Designing a minibinder against a Bradyrhizobium AlpA family protein

A phenylalanine on a loop is the most distinctive residue of this site, the only aromatic side chain among small, aliphatic and polar neighbors. It belongs to the target, an AlpA family phage regulatory protein from an unclassified Bradyrhizobium.

Target sequence: MSKRRRHPIDNQPVNPDWFYRVADGPHFFGYRDTALAGKIASGEIPFPVSLSDTGRAKGWFGRVIIAWQAEREAKALAEANANTACNRKIG

Starting binder, 90 residues: SNEKDRFIIDMVRMKPDPEPGYYLVTMIARTKKKNVTKKDARRIILEQIGVDAEVKEVKKLGENEIQLLLKIKEKDKDKFLREVYELWQQ

Computed backbone of the complex, before any changes:
């Protein structure tokens, strides 16, 4: 039997107070596992924390995910507005 | 595979090296090994991550904490990231 047909978070908004493991990262940040790791390593995505001293079981609190998503949306909107303002018929 | 020779990897930063085809990796790790040389770090990274990395620097940050500066080939980037990502999931 494969695991359940959907990830538990597929039907839920990000709860700012929940701790989401790194395995959930692709759903929220929009990158596959290796690409996600690369974005974390480059600093584009916040580095996950561990709730224990083992350095394993890393993840993010939901408020961190929400803040990142809001920042990305704001950046995308600002870029779209700049393109509209700079979209002249003659270069 | 000595348990004392494993790193607990707390942070990884990666950026392109000035030399094309390579990446620089900054890693903060905890270790029970008391005197980590560049040769030790290269061996441990190979055993734990599976990538043969040039170790440019080993800096002691605290009693059981070190900072590593690694240089890896671009072809090993994805493997390095996958192995580190797997450790974070455990």
């Amino acid at each position: 039997m494969s695991k359940r047909r959907r990830h538990p978070i597929d039907n839920q908004p990000v709860n700012p107070d929940w701790f989401y493991r790194v395995a959930d990262g692709p759903h929220f940040f929009g990158y596959r596992d290796t690409a996600l790791a690369g974005k974390i390593a480059s600093g584009e995505i916040p580095f996950p924390v561990s709730l224990s001293d083992t350095g394993r079981a890393k993840g993010w609190f939901g408020r961190v995910i929400i803040a990142w998503q809001a920042e990305r949306e704001a950046k995308a909107l600002a870029e779209a507005n700049a393109n509209t303002a700079c979209n002249r018929k003659i270069g | 595979s000595n348990e004392k020779d494993r790193f607990i990897i707390d942070m990884v930063r990666m950026k392109p090296d000035p030399e094309p085809g390579y990446y620089l990796v900054t890693m903060i790790a905890r270790t029970k090994k008391k005197n980590v040389t560049k040769k030790d770090a290269r061996r441990i990274i190979l055993e734990q991550i599976g990538v043969d990395a040039e170790v440019k620097e080993v800096k002691k940050l605290g009693e059981n904490e070190i900072q590593l500066l690694l240089k890896i080939k671009e072809k090993d980037k994805d493997k390095f990231l996958r192995e580190v990502y797997e450790l974070w999931q455990q």

The complexes described here are computed, and so is every effect on binding; nothing has been measured.

The binder's first strand lies against the target's Ile40, Ala41, Phe47 and Thr54. Its second helix runs past the target's Val22 and the helical stretch from Asp33 to Ile40, reaching Phe47 and Lys58. Each step mutates the binder and compares the result with the parent, the best design so far.

Step 1. Aspartate 10 to asparagine is predicted to be deleterious. Asp10, on the first strand, only grazes the target's Phe47, Gly55 and Lys58, yet the variant cannot be placed reliably on the target. Asparagine keeps the shape but drops the charge, so attraction to Lys58 may matter even at a distance.

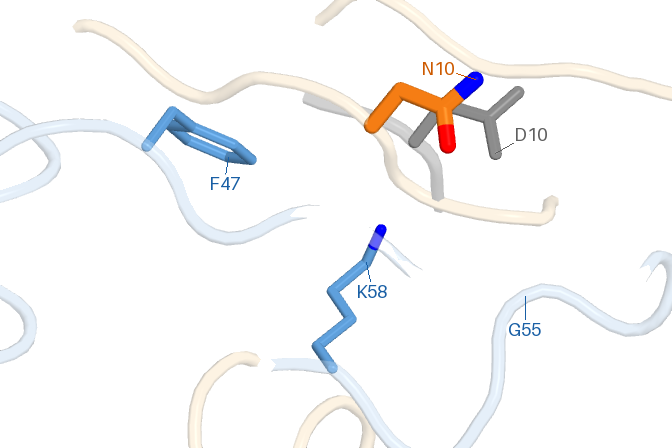
Aspartate 10 to asparagine near the target's Phe47, Gly55 and Lys58, with the old side chain gray, the new one orange and target residues blue. Dashes in these pictures mark polar contacts in a single prediction; some don't hold up in repeat predictions, and the text doesn't count them.

Step 2. For glutamine 89 to tryptophan, the prediction is deleterious. Near the end of the second helix, Gln89 rests on the target's Val22 and hydrogen-bonds through its backbone to Arg21. No dependable complex emerges with tryptophan, whose rings may be too bulky here.

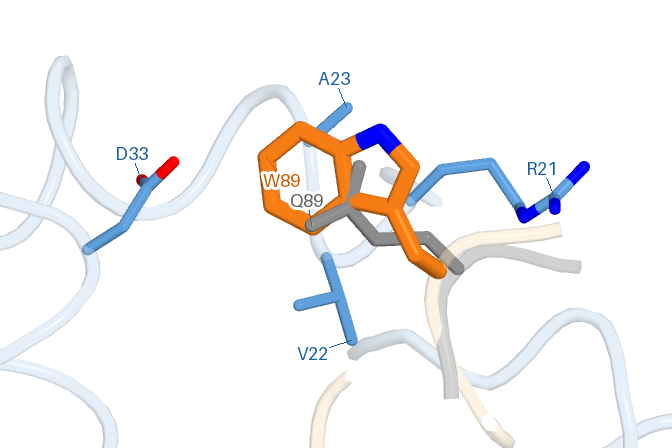
Glutamine 89 to tryptophan, with the target's Arg21, Val22, Ala23 and Asp33.

Step 3. Aspartate 78 to leucine is predicted to have a deleterious effect. Asp78, earlier in the same helix, lies against the target's Thr34, and with leucine the binding mode becomes uncertain. A polar group may suit the threonine's surroundings better than a hydrocarbon.

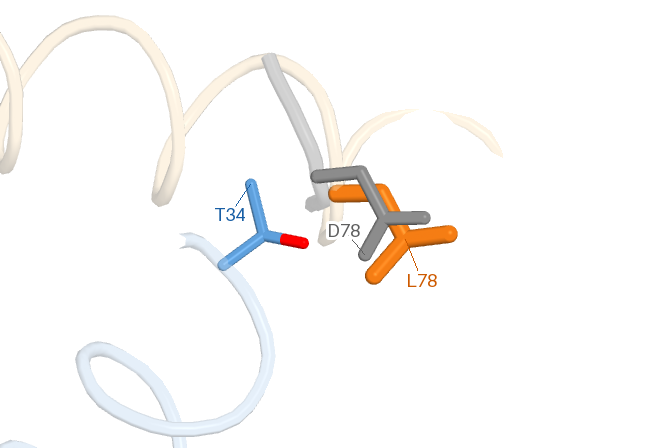
Aspartate 78 to leucine beside the target's Thr34.

Step 4. Changing arginine 13 to tyrosine is predicted to be deleterious. Arg13 reaches from the first strand to hydrogen-bond with the backbone of the target's Ile40. The variant has no convincing placement, perhaps because a rigid ring cannot mimic that long, flexible donor.

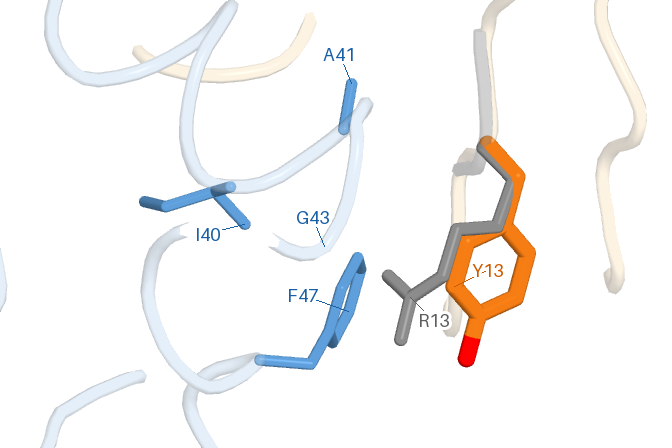
Arginine 13 to tyrosine, with the target's Ile40, Ala41, Gly43 and Phe47.

Step 5. Glutamine 90 to arginine is predicted to be neutral. Both side chains at this terminal position lie against the target's Arg56. Arginine brings a like charge close to it, while a similar approach by the binder's Arg6 disappears, so one repulsion may simply replace another. The parent is kept.

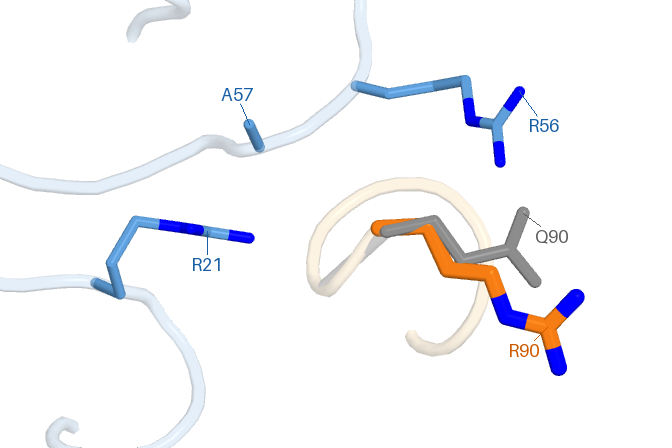
Glutamine 90 to arginine, with the target's Arg21, Arg56 and Ala57.

Step 6. Together, arginine 13 to leucine and leucine 81 to methionine are predicted to be strongly deleterious. Leu13 has no side-chain donor for the target's Ile40 backbone, and Met81 replaces a helix residue that sits on the target's Ala37 and Gly38. No reliable complex is found, and either mutation could be responsible.

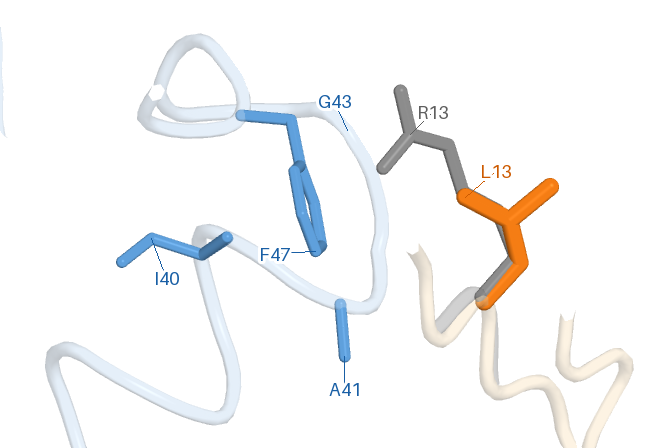
Arginine 13 to leucine, superimposed on the parent's pose, with the target's Ile40, Ala41, Gly43 and Phe47.

Step 7. Pairing arginine 13 to leucine with arginine 30 to lysine gives a strongly deleterious prediction. In the parent, both arginines hydrogen-bond to target backbone: Arg13 at Ile40, and Arg30, from the second strand, at Asp53. The variant's placement is unresolved. Leu13 is shared with step 6, which makes it a suspect, though it is never tested alone.

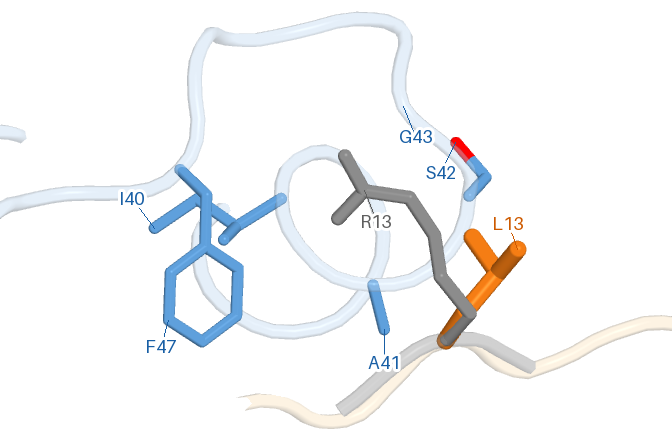
Arginine 13 to leucine, overlaid on the parent's pose, with the target's Ile40, Ala41, Ser42, Gly43 and Phe47.

Step 8. Tryptophan 88 to leucine is predicted to be strongly beneficial. Trp88, in the second helix, contacts the target's Ile40, Phe47 and Lys58 and makes backbone hydrogen bonds with Ala57 and Lys58. Leu88 instead nestles among Val22, Phe47, Pro48 and Lys58. The binder's Arg13 and Tyr85 lose their bonds to target backbone, its Arg6 leaves the target's Arg56, and its Arg30 nears the like-charged Lys58. A gain despite lost hydrogen bonds suggests that the smaller side chain fits this largely hydrophobic hollow better. This variant becomes the parent.

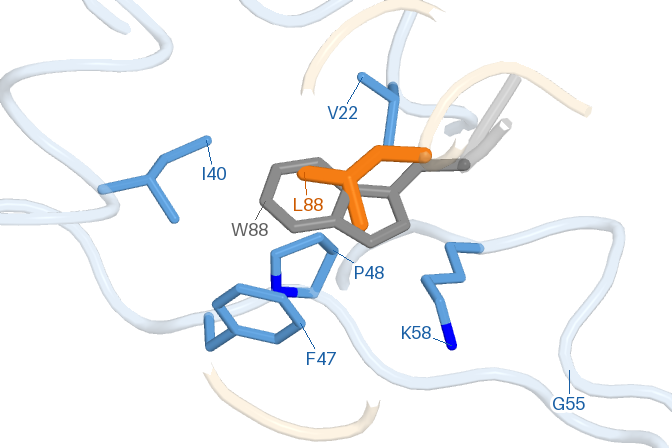
Tryptophan 88 to leucine, with the target's Val22, Ile40, Phe47, Pro48, Gly55 and Lys58.

Step 9. The combination of aspartate 78 to asparagine and leucine 81 to lysine is predicted to be highly deleterious. Asp78 now only brushes the target's Thr34, while Leu81 still covers Ala37 and Gly38. The variant finds no trustworthy orientation. A charge on that small nonpolar patch is a plausible cause, but the two effects cannot be separated.

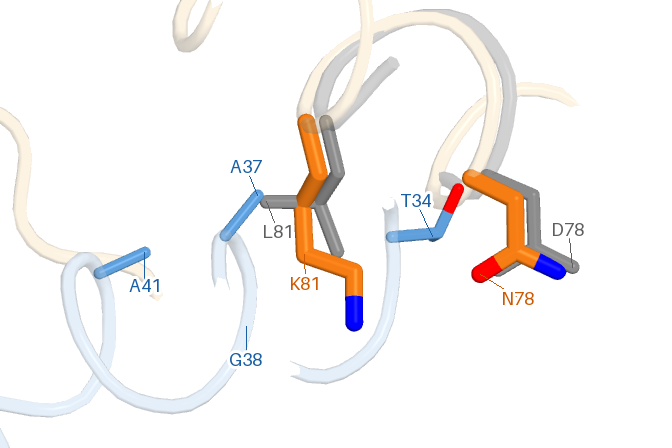
Leucine 81 to lysine and aspartate 78 to asparagine, superimposed on the parent's pose, with the target's Thr34, Ala37, Gly38 and Ala41.

Step 10. Leucine 88 to phenylalanine is predicted to be strongly deleterious. Phe88 touches the same target residues, Val22, Phe47, Pro48 and Lys58, and adds a backbone hydrogen bond with Lys58. The binder's Arg13 regains its bond to the target's Ile40, and its Arg30 moves away from Lys58. These contacts do not explain the loss, but the comparison with tryptophan suggests that aromatic rings fit less well than leucine.

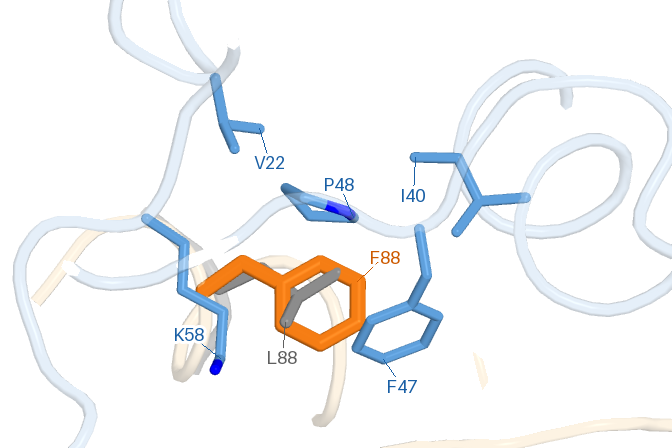
Leucine 88 to phenylalanine, with the target's Val22, Ile40, Phe47, Pro48 and Lys58.

Step 11. With tyrosine 85 to arginine and leucine 88 to tyrosine, the predicted effect is severely deleterious. The parent's Tyr85 lies across the target's Val22, Asp33, Leu36 and Ala37, one helical turn from Leu88. No credible complex results. Arginine might pair with Asp33, but would cover the nonpolar residues poorly, and position 88 again carries a ring. Either could contribute.

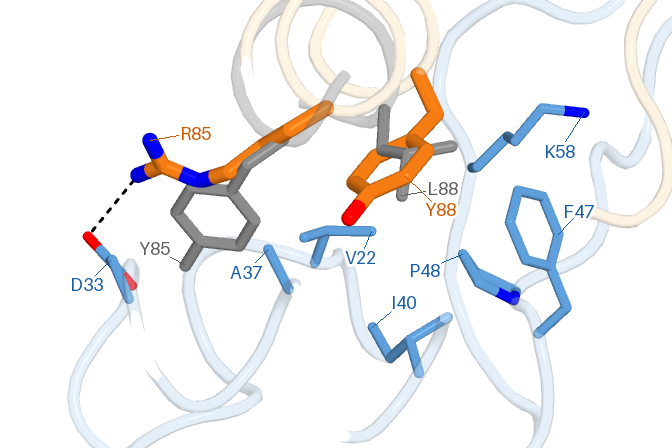
Leucine 88 to tyrosine and tyrosine 85 to arginine, with the target's Val22, Asp33, Ala37, Ile40, Phe47, Pro48 and Lys58.

Step 12. Arginine 13 to lysine plus tyrosine 85 to tryptophan is predicted to be beneficial. Arg13 rests on the target's Ser42 and Gly43, whereas Lys13 just skims Ala41. Trp85 keeps the target's Val22, Asp33 and Leu36, trades Ala37 for Pro26, and hydrogen-bonds to Asp33. The binder's Ile8 shifts from the target's Thr54 to Gly55, and its Arg30 leaves Lys58. The broader ring may help, but neither mutation is isolated. Both pass into the new parent.

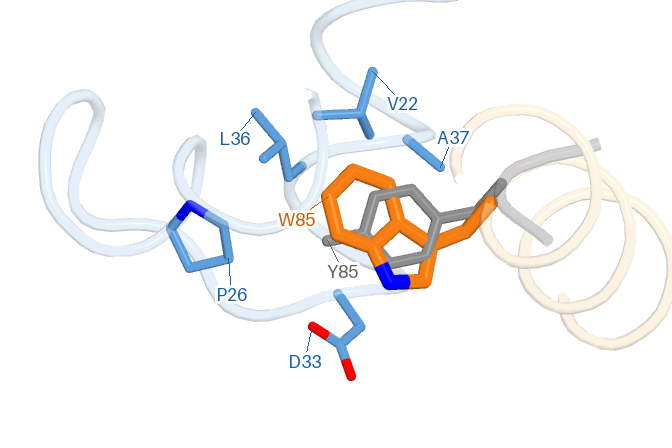
Tyrosine 85 to tryptophan, with the target's Val22, Pro26, Asp33, Leu36 and Ala37.

Step 13. For arginine 82 to lysine, the predicted effect is neutral. Either side chain on the second helix makes only glancing contact with the target's Thr34, and the charge is conserved. Arg82 stays.

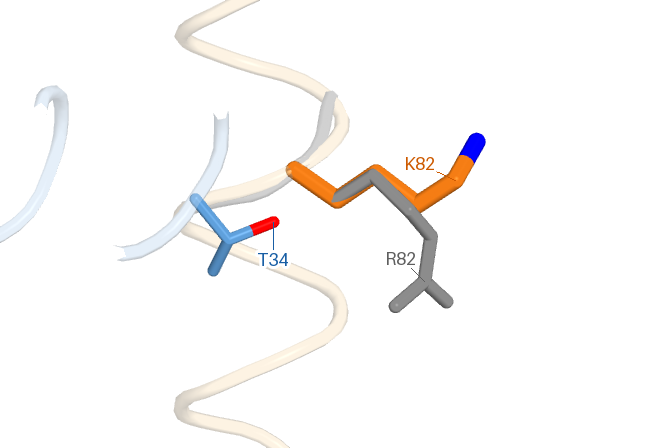
Arginine 82 to lysine beside the target's Thr34.

Step 14. Tryptophan 85 to phenylalanine is predicted to be neutral. Phe85 loses the hydrogen bond to the target's Asp33 but covers the same residues plus Ala37, while the binder's Asp78 settles against the target's Thr34. Aromatic packing therefore seems to matter more than that bond. The parent retains Trp85.

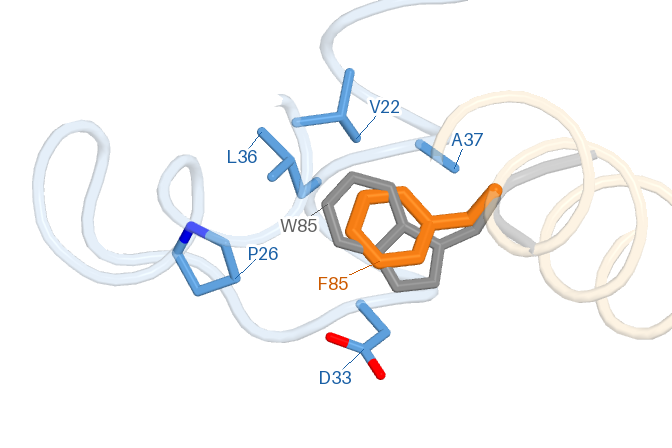
Tryptophan 85 to phenylalanine, with the target's Val22, Pro26, Asp33, Leu36 and Ala37.

Step 15. Tryptophan 85 to tyrosine, combined with leucine 88 to tryptophan, is predicted to be strongly deleterious. The parent's packing around the target's Val22, Pro26 and Phe47 gives way to an uncertain complex, in keeping with the preference for leucine seen in step 8. This variant differs from the starting binder only by Lys13, so the original arrangement may depend on Arg13 in a way the Leu88 designs do not.

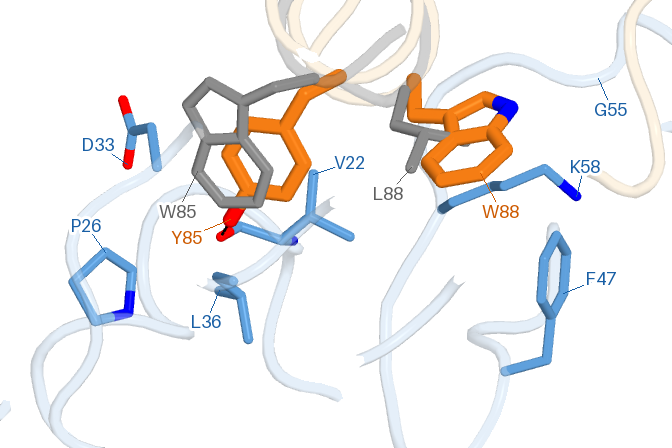
Tryptophan 85 to tyrosine and leucine 88 to tryptophan, with the target's Val22, Pro26, Asp33, Leu36, Phe47, Gly55 and Lys58.

Step 16. Methionine 11 to leucine and arginine 30 to lysine are jointly predicted to be neutral. On the first strand, Leu11 presses against the target's Phe47, which Met11 only grazes. Lys30, however, lacks the hydrogen bond to the target's Asp53 backbone, and the binder's Asp10 loses the salt bridge it makes with the target's Lys58 in the parent. Gains and losses may cancel, and neither mutation is kept.

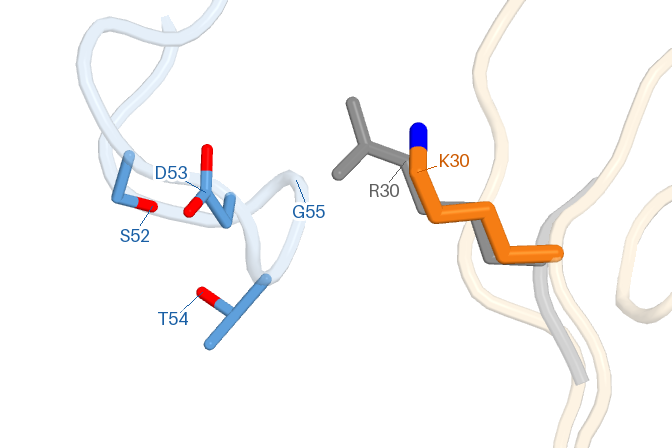
Arginine 30 to lysine, with the target's Ser52, Asp53, Thr54 and Gly55.

Step 17. Valine 12 to leucine is predicted to be beneficial. Both side chains contact the target's Phe47 from the first strand, and in the variant the binder's Ile9 joins them. The longer leucine probably lets the strand enclose the ring more fully. The mutation is kept.

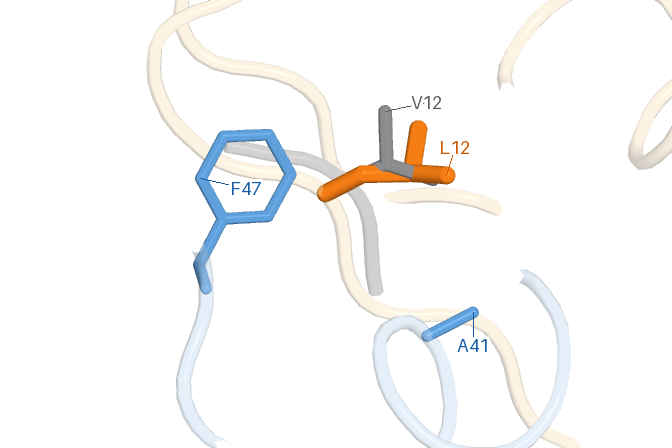
Valine 12 to leucine, with the target's Ala41 and Phe47.

This last variant is the best overall, with a confidently modelled interface and predicted binding far better than at the start. It carries Leu12, Lys13, Trp85 and Leu88.

Final binder: SNEKDRFIIDMLKMKPDPEPGYYLVTMIARTKKKNVTKKDARRIILEQIGVDAEVKEVKKLGENEIQLLLKIKEKDKDKFLREVWELLQQ

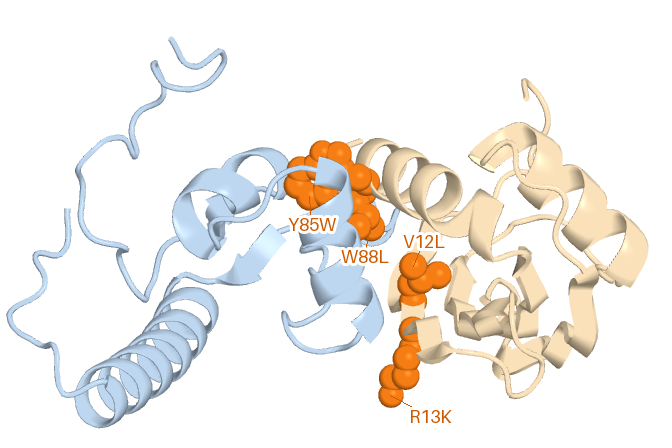
The final complex, with the target pale blue, the binder pale orange and side chains that differ from the start as orange spheres.

The predictions favor aliphatic packing around the target's Phe47, supplied by the binder's Ile9, Leu12 and, most clearly, Leu88. At binder position 85 they favor an aromatic ring, tryptophan or phenylalanine, across the target's Val22, Pro26 and Leu36. The binder's Leu81 covers the target's Ala37 and Gly38, and both combinations that replace it fare badly.

Polar contacts border this patch: the binder's Asp10 pairs with the target's Lys58, and its Arg30 and Met14 hydrogen-bond to the target backbone at Asp53 and Ala41. Binder position 13 appears to prefer a long basic side chain, while positions 82 and 90 tolerate the substitutions tried. The predictions argue against a ring at binder position 88, tryptophan at 89, leucine at 78, tyrosine and probably leucine at 13, and removing the negative charge at 10.